The target was a DUF1292 domain-containing protein from Halothiobacillus.

Target sequence: MTMASKILSIMPADDWYALISDEDEGIGYEPLTCFALVQTEEEGVLSTEVRPMVWADTAVMFADEIEGFMDLERIEEIGDDDDFDLDEEEQ

Starting nanobody: EVQLVESGGGLVQPGGSLTLSCAASGFPVSRALMAWYRQAPGKKRELVAFIMRQGSIKYMDSVKGRFTISRDNAKNSVYLQMNSLRAEDTAVYYCAAVSVQMARLSWGQGTLVTVSS

Here is the predicted structure of the unmutated complex.
Amino acid sequence: MTMASKILSIMPADDWYALISDEDEGIGYEPLTCFALVQTEEEGVLSTEVRPMVWADTAVMFADEIEGFMDLERIEEIGDDDDFDLDEEEQ
Amino acid sequence: EVQLVESGGGLVQPGGSLTLSCAASGFPVSRALMAWYRQAPGKKRELVAFIMRQGSIKYMDSVKGRFTISRDNAKNSVYLQMNSLRAEDTAVYYCAAVSVQMARLSWGQGTLVTVSS
Repeated sequence: MTMASKILSIMPADDWYALISDEDEGIGYEPLTCFALVQTEEEGVLSTEVRPMVWADTAVMFADEIEGFMDLERIEEIGDDDDFDLDEEEQ
Repeated sequence: EVQLVESGGGLVQPGGSLTLSCAASGFPVSRALMAWYRQAPGKKRELVAFIMRQGSIKYMDSVKGRFTISRDNAKNSVYLQMNSLRAEDTAVYYCAAVSVQMARLSWGQGTLVTVSS
């Protein structure tokens, strides 16, 4: 009997990244493609969870299934002059 | 240009302590993941510890409880406090950094730590 799962819906993951440690390249950030609501059936019991997805090579994959997956991090894109001019008056 | 310069390596007896330092330039350490790797002779480079932008920290199992990574944003520096050193900790230690702005992990030149009687 195999564990069955399916994606019920996807959600935006703007500014979210998977932290993945690659044996050759070391630690790196991979932007998420989306979050997915996943339904899993195990021994007749249904459960749901939100899981992160990334583009890996030529396919979209669950980030938490990639070897070397370590964590998720939200990193809002902040330019060189981010909004710190609101709280750090430089002049 | 990103630069990382490690210092603080040396010879120490088993059970001793050392503090490694990593001075960063070209980017603020507060906006990067900062990591320590090490490479023993004849072995592949391995992750020792890292600190994320928000301060979340992880250690490899063999150093957990003995090593402490820390960051000083004002000095743009990262440190590795190594306690209870063992012979198997002998290696060249490298500071490394990555951010969403960097294409790949940036490395320093390394500092040698020798744990020997």

Every structure and every change in binding described here came from computational prediction, and none was measured.

The first mutant combined two nanobody edits, Ser56Trp in CDR2 and Val100Tyr in CDR3, with residues numbered sequentially along each chain. Ser56 had no steady partner, while Val100 sat against the target's Tyr17, Tyr29 and Ile75. Predicted binding was weaker, so the starting design remained the parent, the best so far. The mutant could not be placed reliably on the target. Tyrosine may have crowded the valine's site, but either edit could have been responsible.

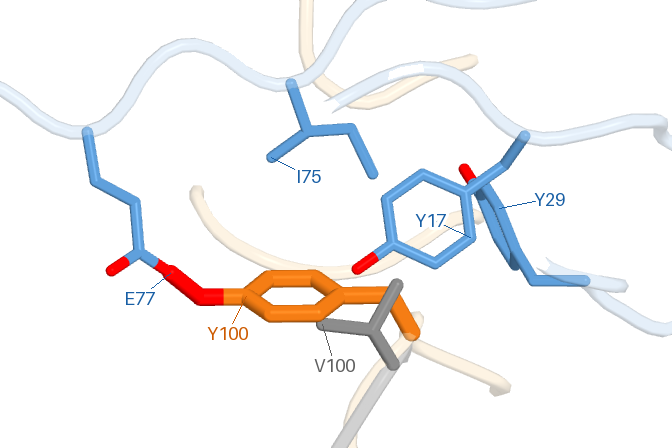
Val100Tyr is shown with the old side chain gray, the new one orange, and target residues including Tyr17, Tyr29 and Ile75 blue. Throughout, dashed lines are the polar contacts of just the one model drawn; the description keeps to bonds found in a majority of the models.

Next came Leu33Tyr in CDR1 with Phe50Met in CDR2. Both original residues touched the target's Leu19 and Ile27, with Leu33 also reaching its Tyr29 and Phe50 its Met70. This mutant had much weaker predicted binding. No dependable arrangement emerged, perhaps because two neighbors on one hydrophobic patch had changed shape together.

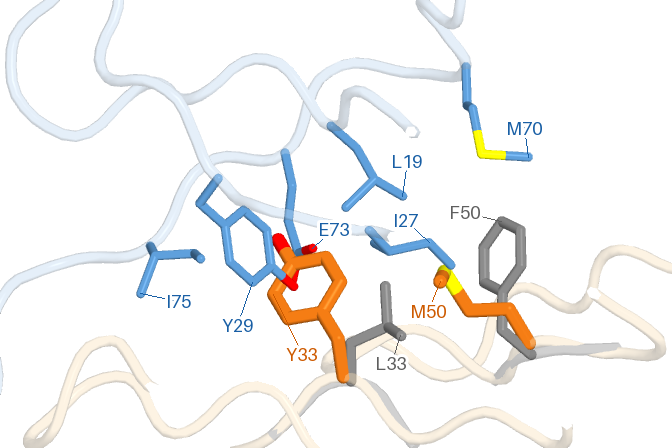
Leu33Tyr and Phe50Met are laid onto the parent's pose, beside target Leu19, Ile27, Tyr29 and Met70.

Leu33Tyr was then tried alone, replacing the leucine that lay across target Leu19, Ile27 and Tyr29. Again predicted binding was much weaker, and the complex was uncertain. This edit was therefore enough to do the damage, probably because a long, rigid ring with a polar tip could not fit where leucine met the target's strands.

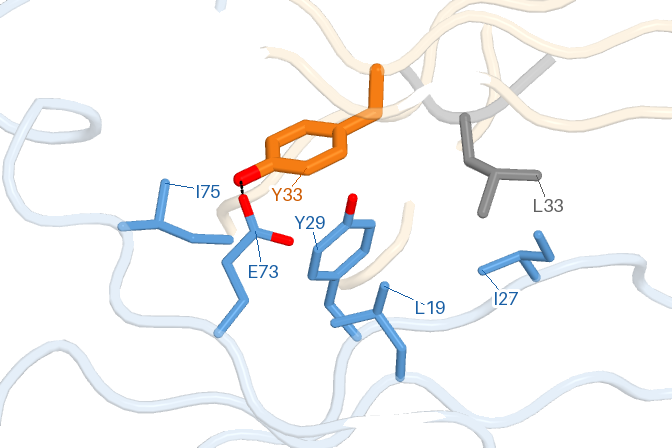
Leu33Tyr is shown with target Leu19, Ile27 and Tyr29.

Another mutant paired Leu33Tyr with Ser56His, changing that same packed leucine and the unengaged serine. It too was predicted to bind much more weakly, with no trustworthy placement. Since the tyrosine alone had done likewise, this said little about histidine.

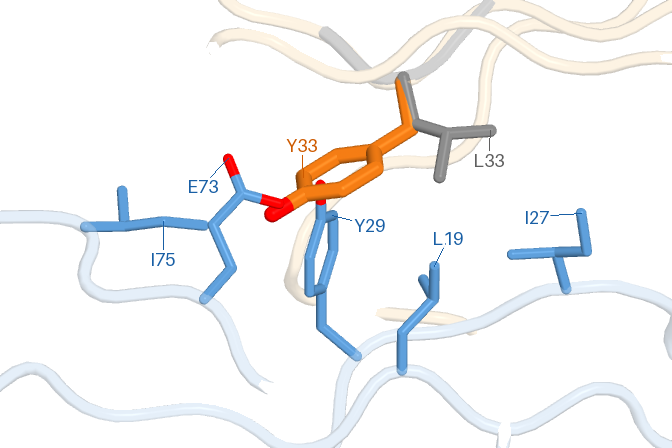
Leu33Tyr is overlaid on the parent's pose near target Leu19, Ile27 and Tyr29.

Val98Phe enlarged a CDR3 residue that rested on the target's Ile27 and Tyr29. The result was far weaker predicted binding. The new contacts could not be established, but both side chains are hydrophobic, so the likely problem was room for the ring.

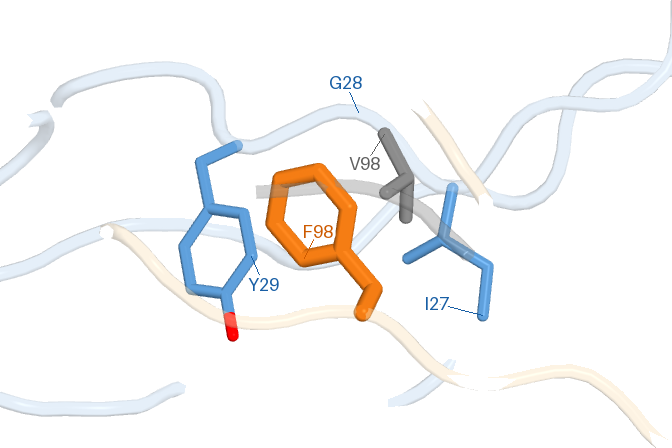
Val98Phe appears beside target Ile27, Gly28 and Tyr29.

Arg31Asn in CDR1 came with Ser99Phe in CDR3. Arg31 had no consistent contact, and Ser99 only grazed target Tyr29. Predicted binding became much weaker. The mutant had no reliable pose, and the sparse original contacts did not explain so large a loss.

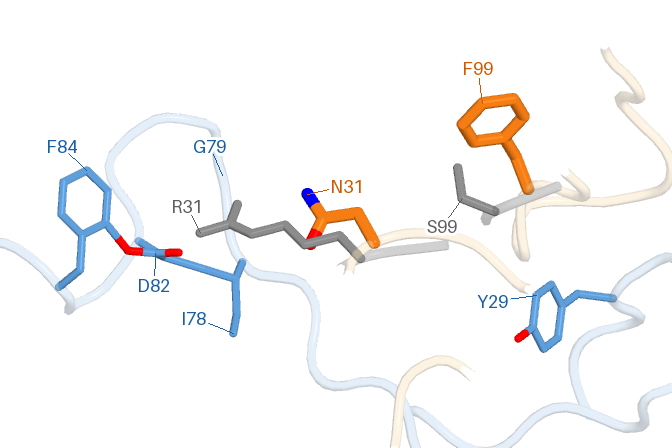
Arg31Asn and Ser99Phe are laid onto the parent's pose, with target Tyr29, Ile78 and Phe84.

The next pair was Gln54Arg and Val100Met. Gln54, in CDR2, leaned on target Glu73, and Val100 on target Tyr17, Tyr29 and Ile75. Binding was predicted to be weaker, and the geometry was unresolved. Methionine may have suited the site less well than compact valine, though its effect could not be separated from the arginine's.

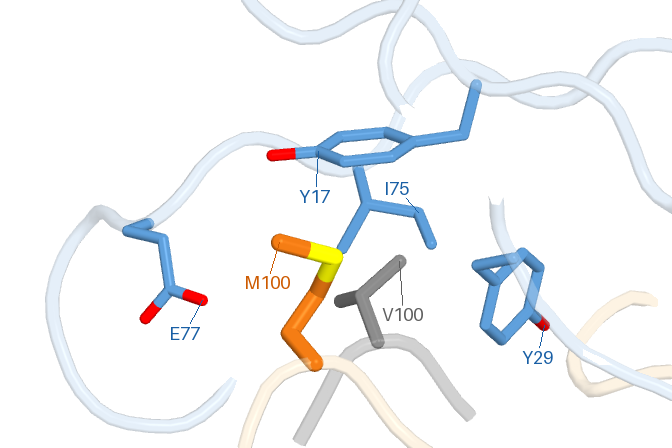
Val100Met is shown among target Tyr17, Tyr29 and Ile75.

Ser56Lys changed only the CDR2 serine that lacked a steady partner. Predicted binding was stronger, and this mutant became the parent. Lys56 formed a salt bridge with the target's Asp71. Its long, positively charged side chain apparently reached an acidic group that serine could not, adding an interaction beside the hydrophobic patch.

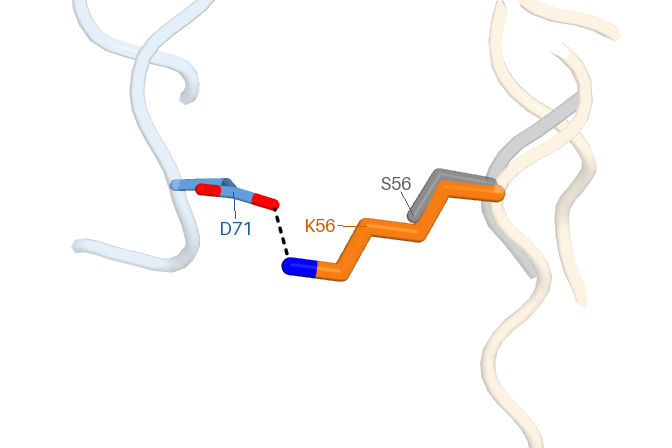
Ser56Lys is shown with target Asp71.

On that background came Gln54Ser and Lys58Phe, both in CDR2. In this parent, Gln54 only brushed target Glu73, and Lys58 hardly met target Met70. The pair strengthened predicted binding and was carried forward. Ser54 remained a marginal contact, whereas Phe58 settled against Met70. Aromatic rings pack well with methionine, which offered a plausible reason, although neither edit was tested alone.

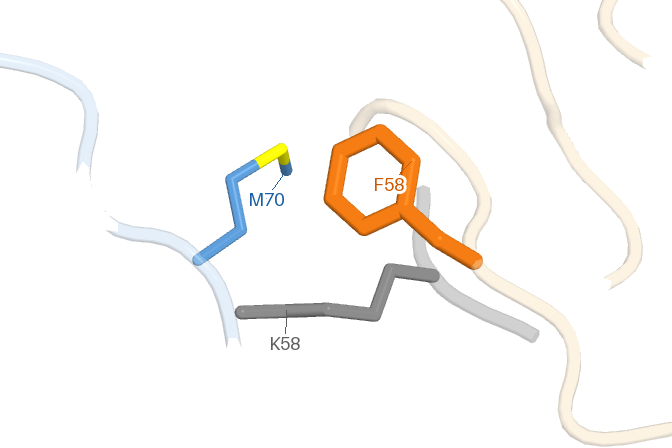
Lys58Phe appears next to target Met70.

Arg53Lys was combined with Val100Trp. Arg53, in CDR2, now made a salt bridge with target Glu77, and Val100 still met target Tyr17, Tyr29 and Ile75. Predicted binding was far weaker, with no convincing model of the complex. Lysine preserved the charge, so the bulky tryptophan seemed the likelier cause.

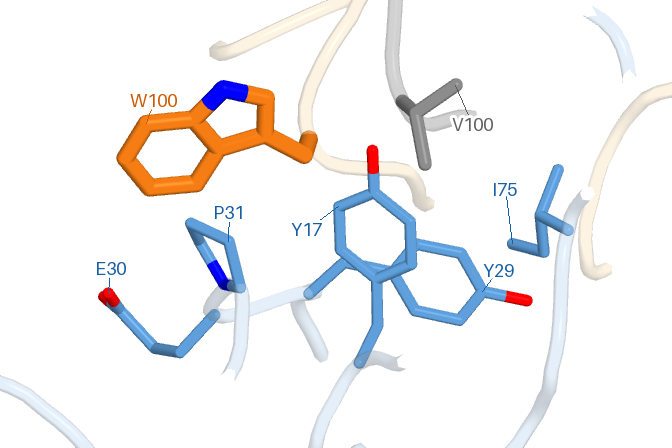
Val100Trp is laid onto the parent's pose near target Tyr17, Tyr29 and Ile75.

Met52Trp and Val100Tyr changed that valine again, along with a CDR2 methionine lying against target Leu19 and Glu73. Much weaker predicted binding followed, and the nanobody's position was uncertain. Two large rings may have overfilled sites that were already packed.

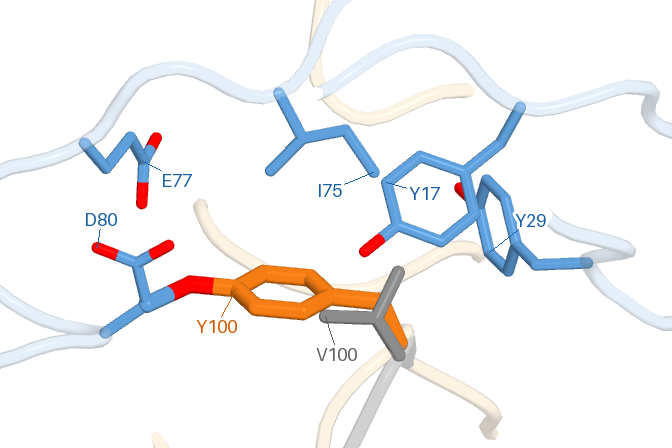
Val100Tyr is shown with target Tyr17, Tyr29 and Ile75.

The following mutant carried Arg31Asn and Lys56Asp. Arg31 lightly touched the target's Glu77 and Asp81, and Lys56 held the salt bridge to its Asp71. Predicted binding weakened. Asn31 had no lasting contact, and Asp56 put a negative charge close to Asp71. Trading attraction for repulsion fitted the earlier gain from lysine, though losing the arginine may also have mattered.

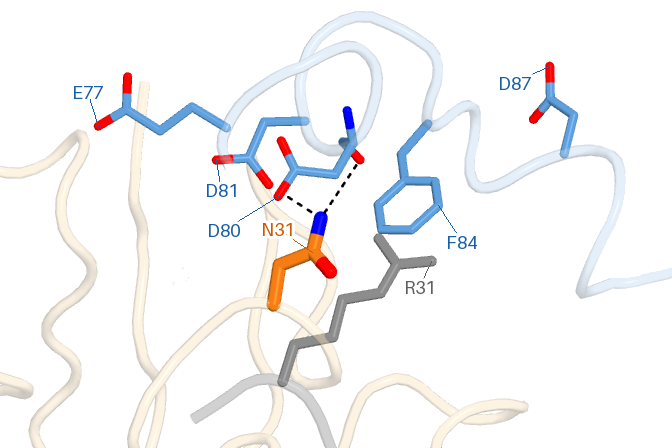
Arg31Asn is shown with target Glu77, Asp80 and Asp81.

Arg31Met was tried with Leu105Phe. Arg31 skimmed those same acidic residues, while Leu105, in CDR3, lay on target Gly26 and Ile27. This mutant was predicted to bind much more weakly. Met31 found target Phe84, but Phe105 kept only a glancing contact with Ile27, even as the nanobody's Tyr37, Leu47 and Val98 gained packing there. A rigid ring may have fitted poorly against the backbone at Gly26.

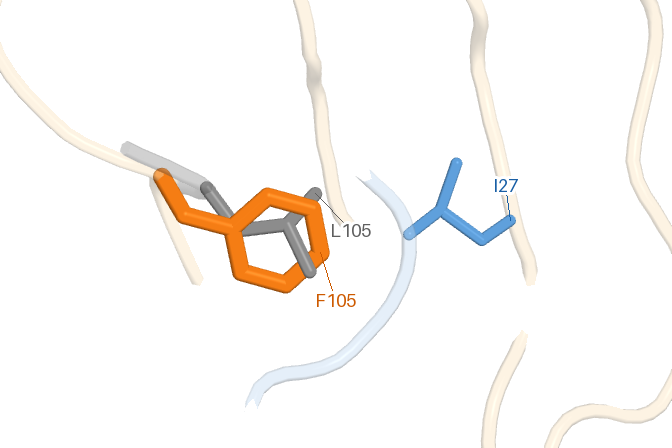
Leu105Phe is shown by target Ile27, with the parent laid onto the new pose.

Met52His, on its own, replaced the methionine touching target Leu19 and Glu73. Predicted binding was much weaker. His52 packed against Glu73 and hydrogen-bonded to it, but no longer reached Leu19. Elsewhere, nanobody Leu33 lost target Tyr29, while nanobody Leu47 gained target Ile27. The new hydrogen bond apparently could not repay the lost hydrophobic packing.

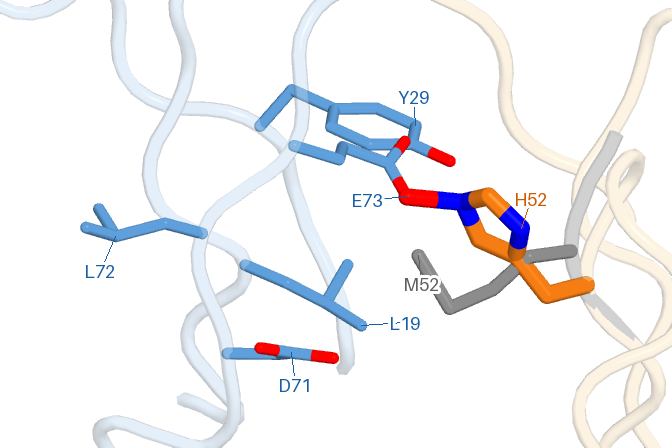
Met52His appears with target Leu19, Tyr29 and Glu73.

Ser99Leu and Gln101Arg altered two CDR3 residues that scarcely reached the target, at its Tyr29 and Glu77 respectively. The pair gave weaker predicted binding. Leu99 met target Leu86, Arg101 grazed target Asp87, and nanobody Val98 gained packing against target Ile27. These added contacts did not account for the decline.

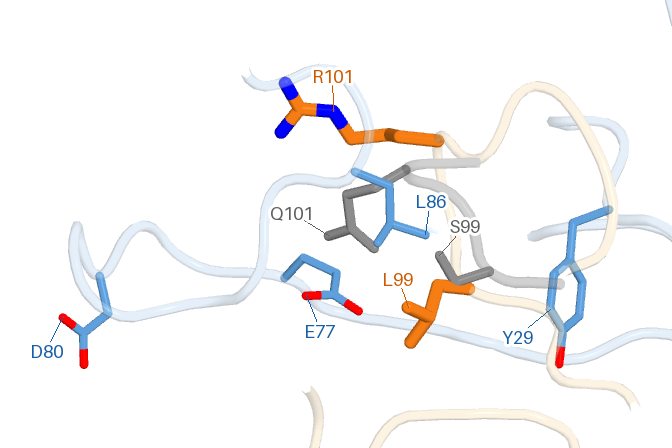
Ser99Leu and Gln101Arg are shown with target Tyr29, Glu77 and Leu86.

Then came Arg53Val and Leu105Met. Arg53 was paired with target Glu77, and Leu105 covered target Gly26 and Ile27. Predicted binding grew stronger, making this the new parent. Val53 packed against target Glu73 and hydrogen-bonded to it through its own backbone, while Met105 kept the leucine's partners. Nanobody Arg31 now bonded to the backbone of target Glu76 and rested on target Ile78, and nanobody Leu47 gained target Ile27. A closer fit across several sites may have outweighed the lost salt bridge, but the credit belonged to the pair.

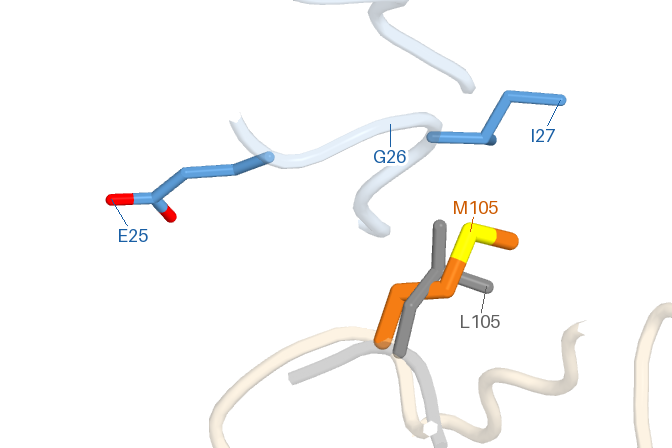
Leu105Met is shown beside target Glu25, Gly26 and Ile27.

Phe50Met and Val53Met followed. Phe50 lay on target Ile27 and Met70, and Val53 engaged target Glu73. Against the new parent, predicted binding was weaker. Met50 retained only Met70. Met53 kept the backbone hydrogen bond but packed against target Tyr29 and Ile75, and nanobody Arg31 lost its bond to target Glu76. Either the thinner cover on Ile27 or the disturbance to Arg31 could have been the cost.

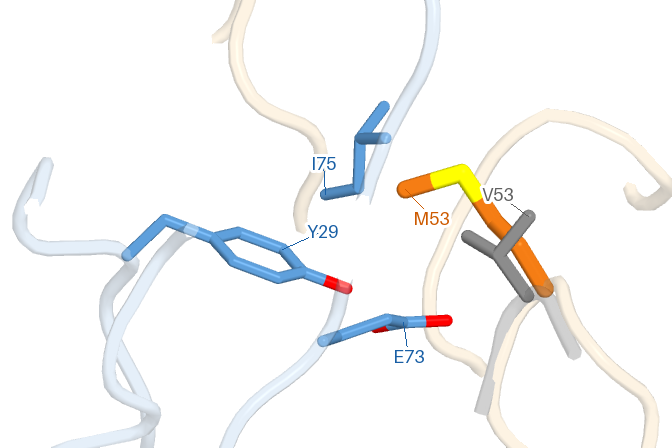
Val53Met appears with target Tyr29, Glu73 and Ile75.

Met52Lys was paired with Met105Tyr, replacing one methionine on target Leu19 and Glu73 and another on target Gly26 and Ile27. Predicted binding came out much weaker. Lys52 formed salt bridges with target Asp71 and Glu73 but left Leu19, and Tyr105 only skimmed the target from Glu25 to Ile27. The nanobody shifted, its Arg31 losing target Glu76 and Ile78 and its Val53 no longer packing on Glu73. Whichever edit drove this, complementary charges seemingly could not make up for a poorer fit.

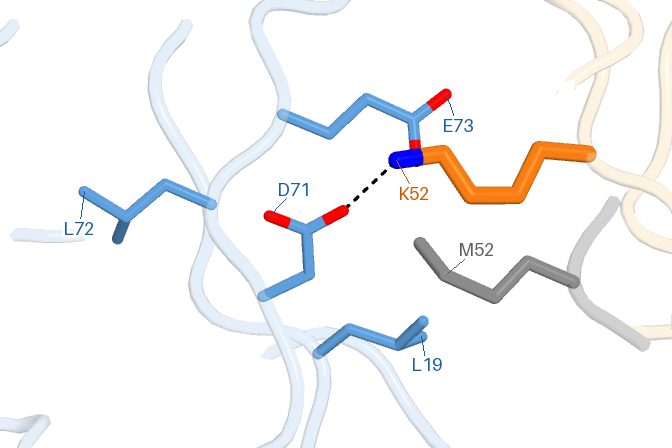
Met52Lys is shown with target Leu19, Asp71 and Glu73.

The best-ranked design of the series carried Arg53Val, Gln54Ser, Ser56Lys, Lys58Phe and Leu105Met. Its predicted binding was much stronger than the starting nanobody's, and its interface was modelled with confidence.

Best design: EVQLVESGGGLVQPGGSLTLSCAASGFPVSRALMAWYRQAPGKKRELVAFIMVSGKIFYMDSVKGRFTISRDNAKNSVYLQMNSLRAEDTAVYYCAAVSVQMARMSWGQGTLVTVSS

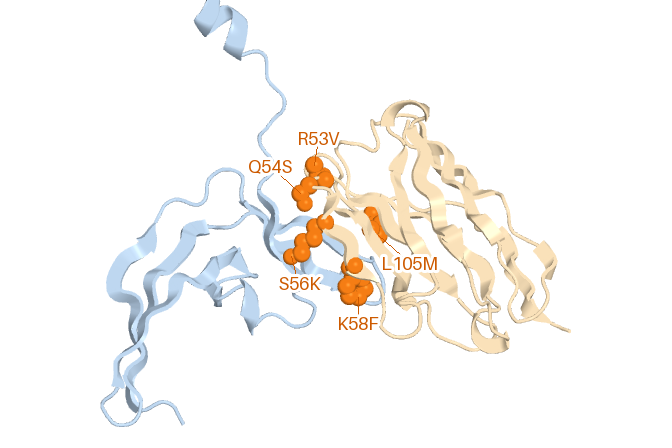
The whole final complex is shown with the target pale blue, the nanobody pale orange, and the side chains changed from the start as orange spheres.

So what did this target want? The predictions favored closely fitted hydrophobic side chains over its Leu19, Ile27, Tyr29 and Met70. On the nanobody, that meant leucines at 33 and 47, small valines at 98 and 100, flexible methionines at 52 and 105, and phenylalanines at 50 and 58, where rings met Met70.

Around that patch, they favored polar partners for the target's acidic stretches. Nanobody Lys56 paired with target Asp71, the small Val53 and Ser54 offered backbone hydrogen bonds to target Glu73, and Arg31 held the target's loop at Glu76 and Ile78. The unedited framework took part too: its Lys44 paired with target Glu23, its Arg45 and Tyr37 bonded to the target backbone at Asp24 and Ile27, and its Trp107 lay on target Gly26.

The clearest things to avoid in the nanobody, each tested alone, were tyrosine at 33, phenylalanine at 98 and histidine at 52. Paired edits also argued against larger residues at 99 and 100, rings at 105, replacing Arg31 or Phe50, and an acid at 56. Overall, the predictions favored adding a charge where an idle residue could reach a partner, while keeping the hydrophobic packing intact.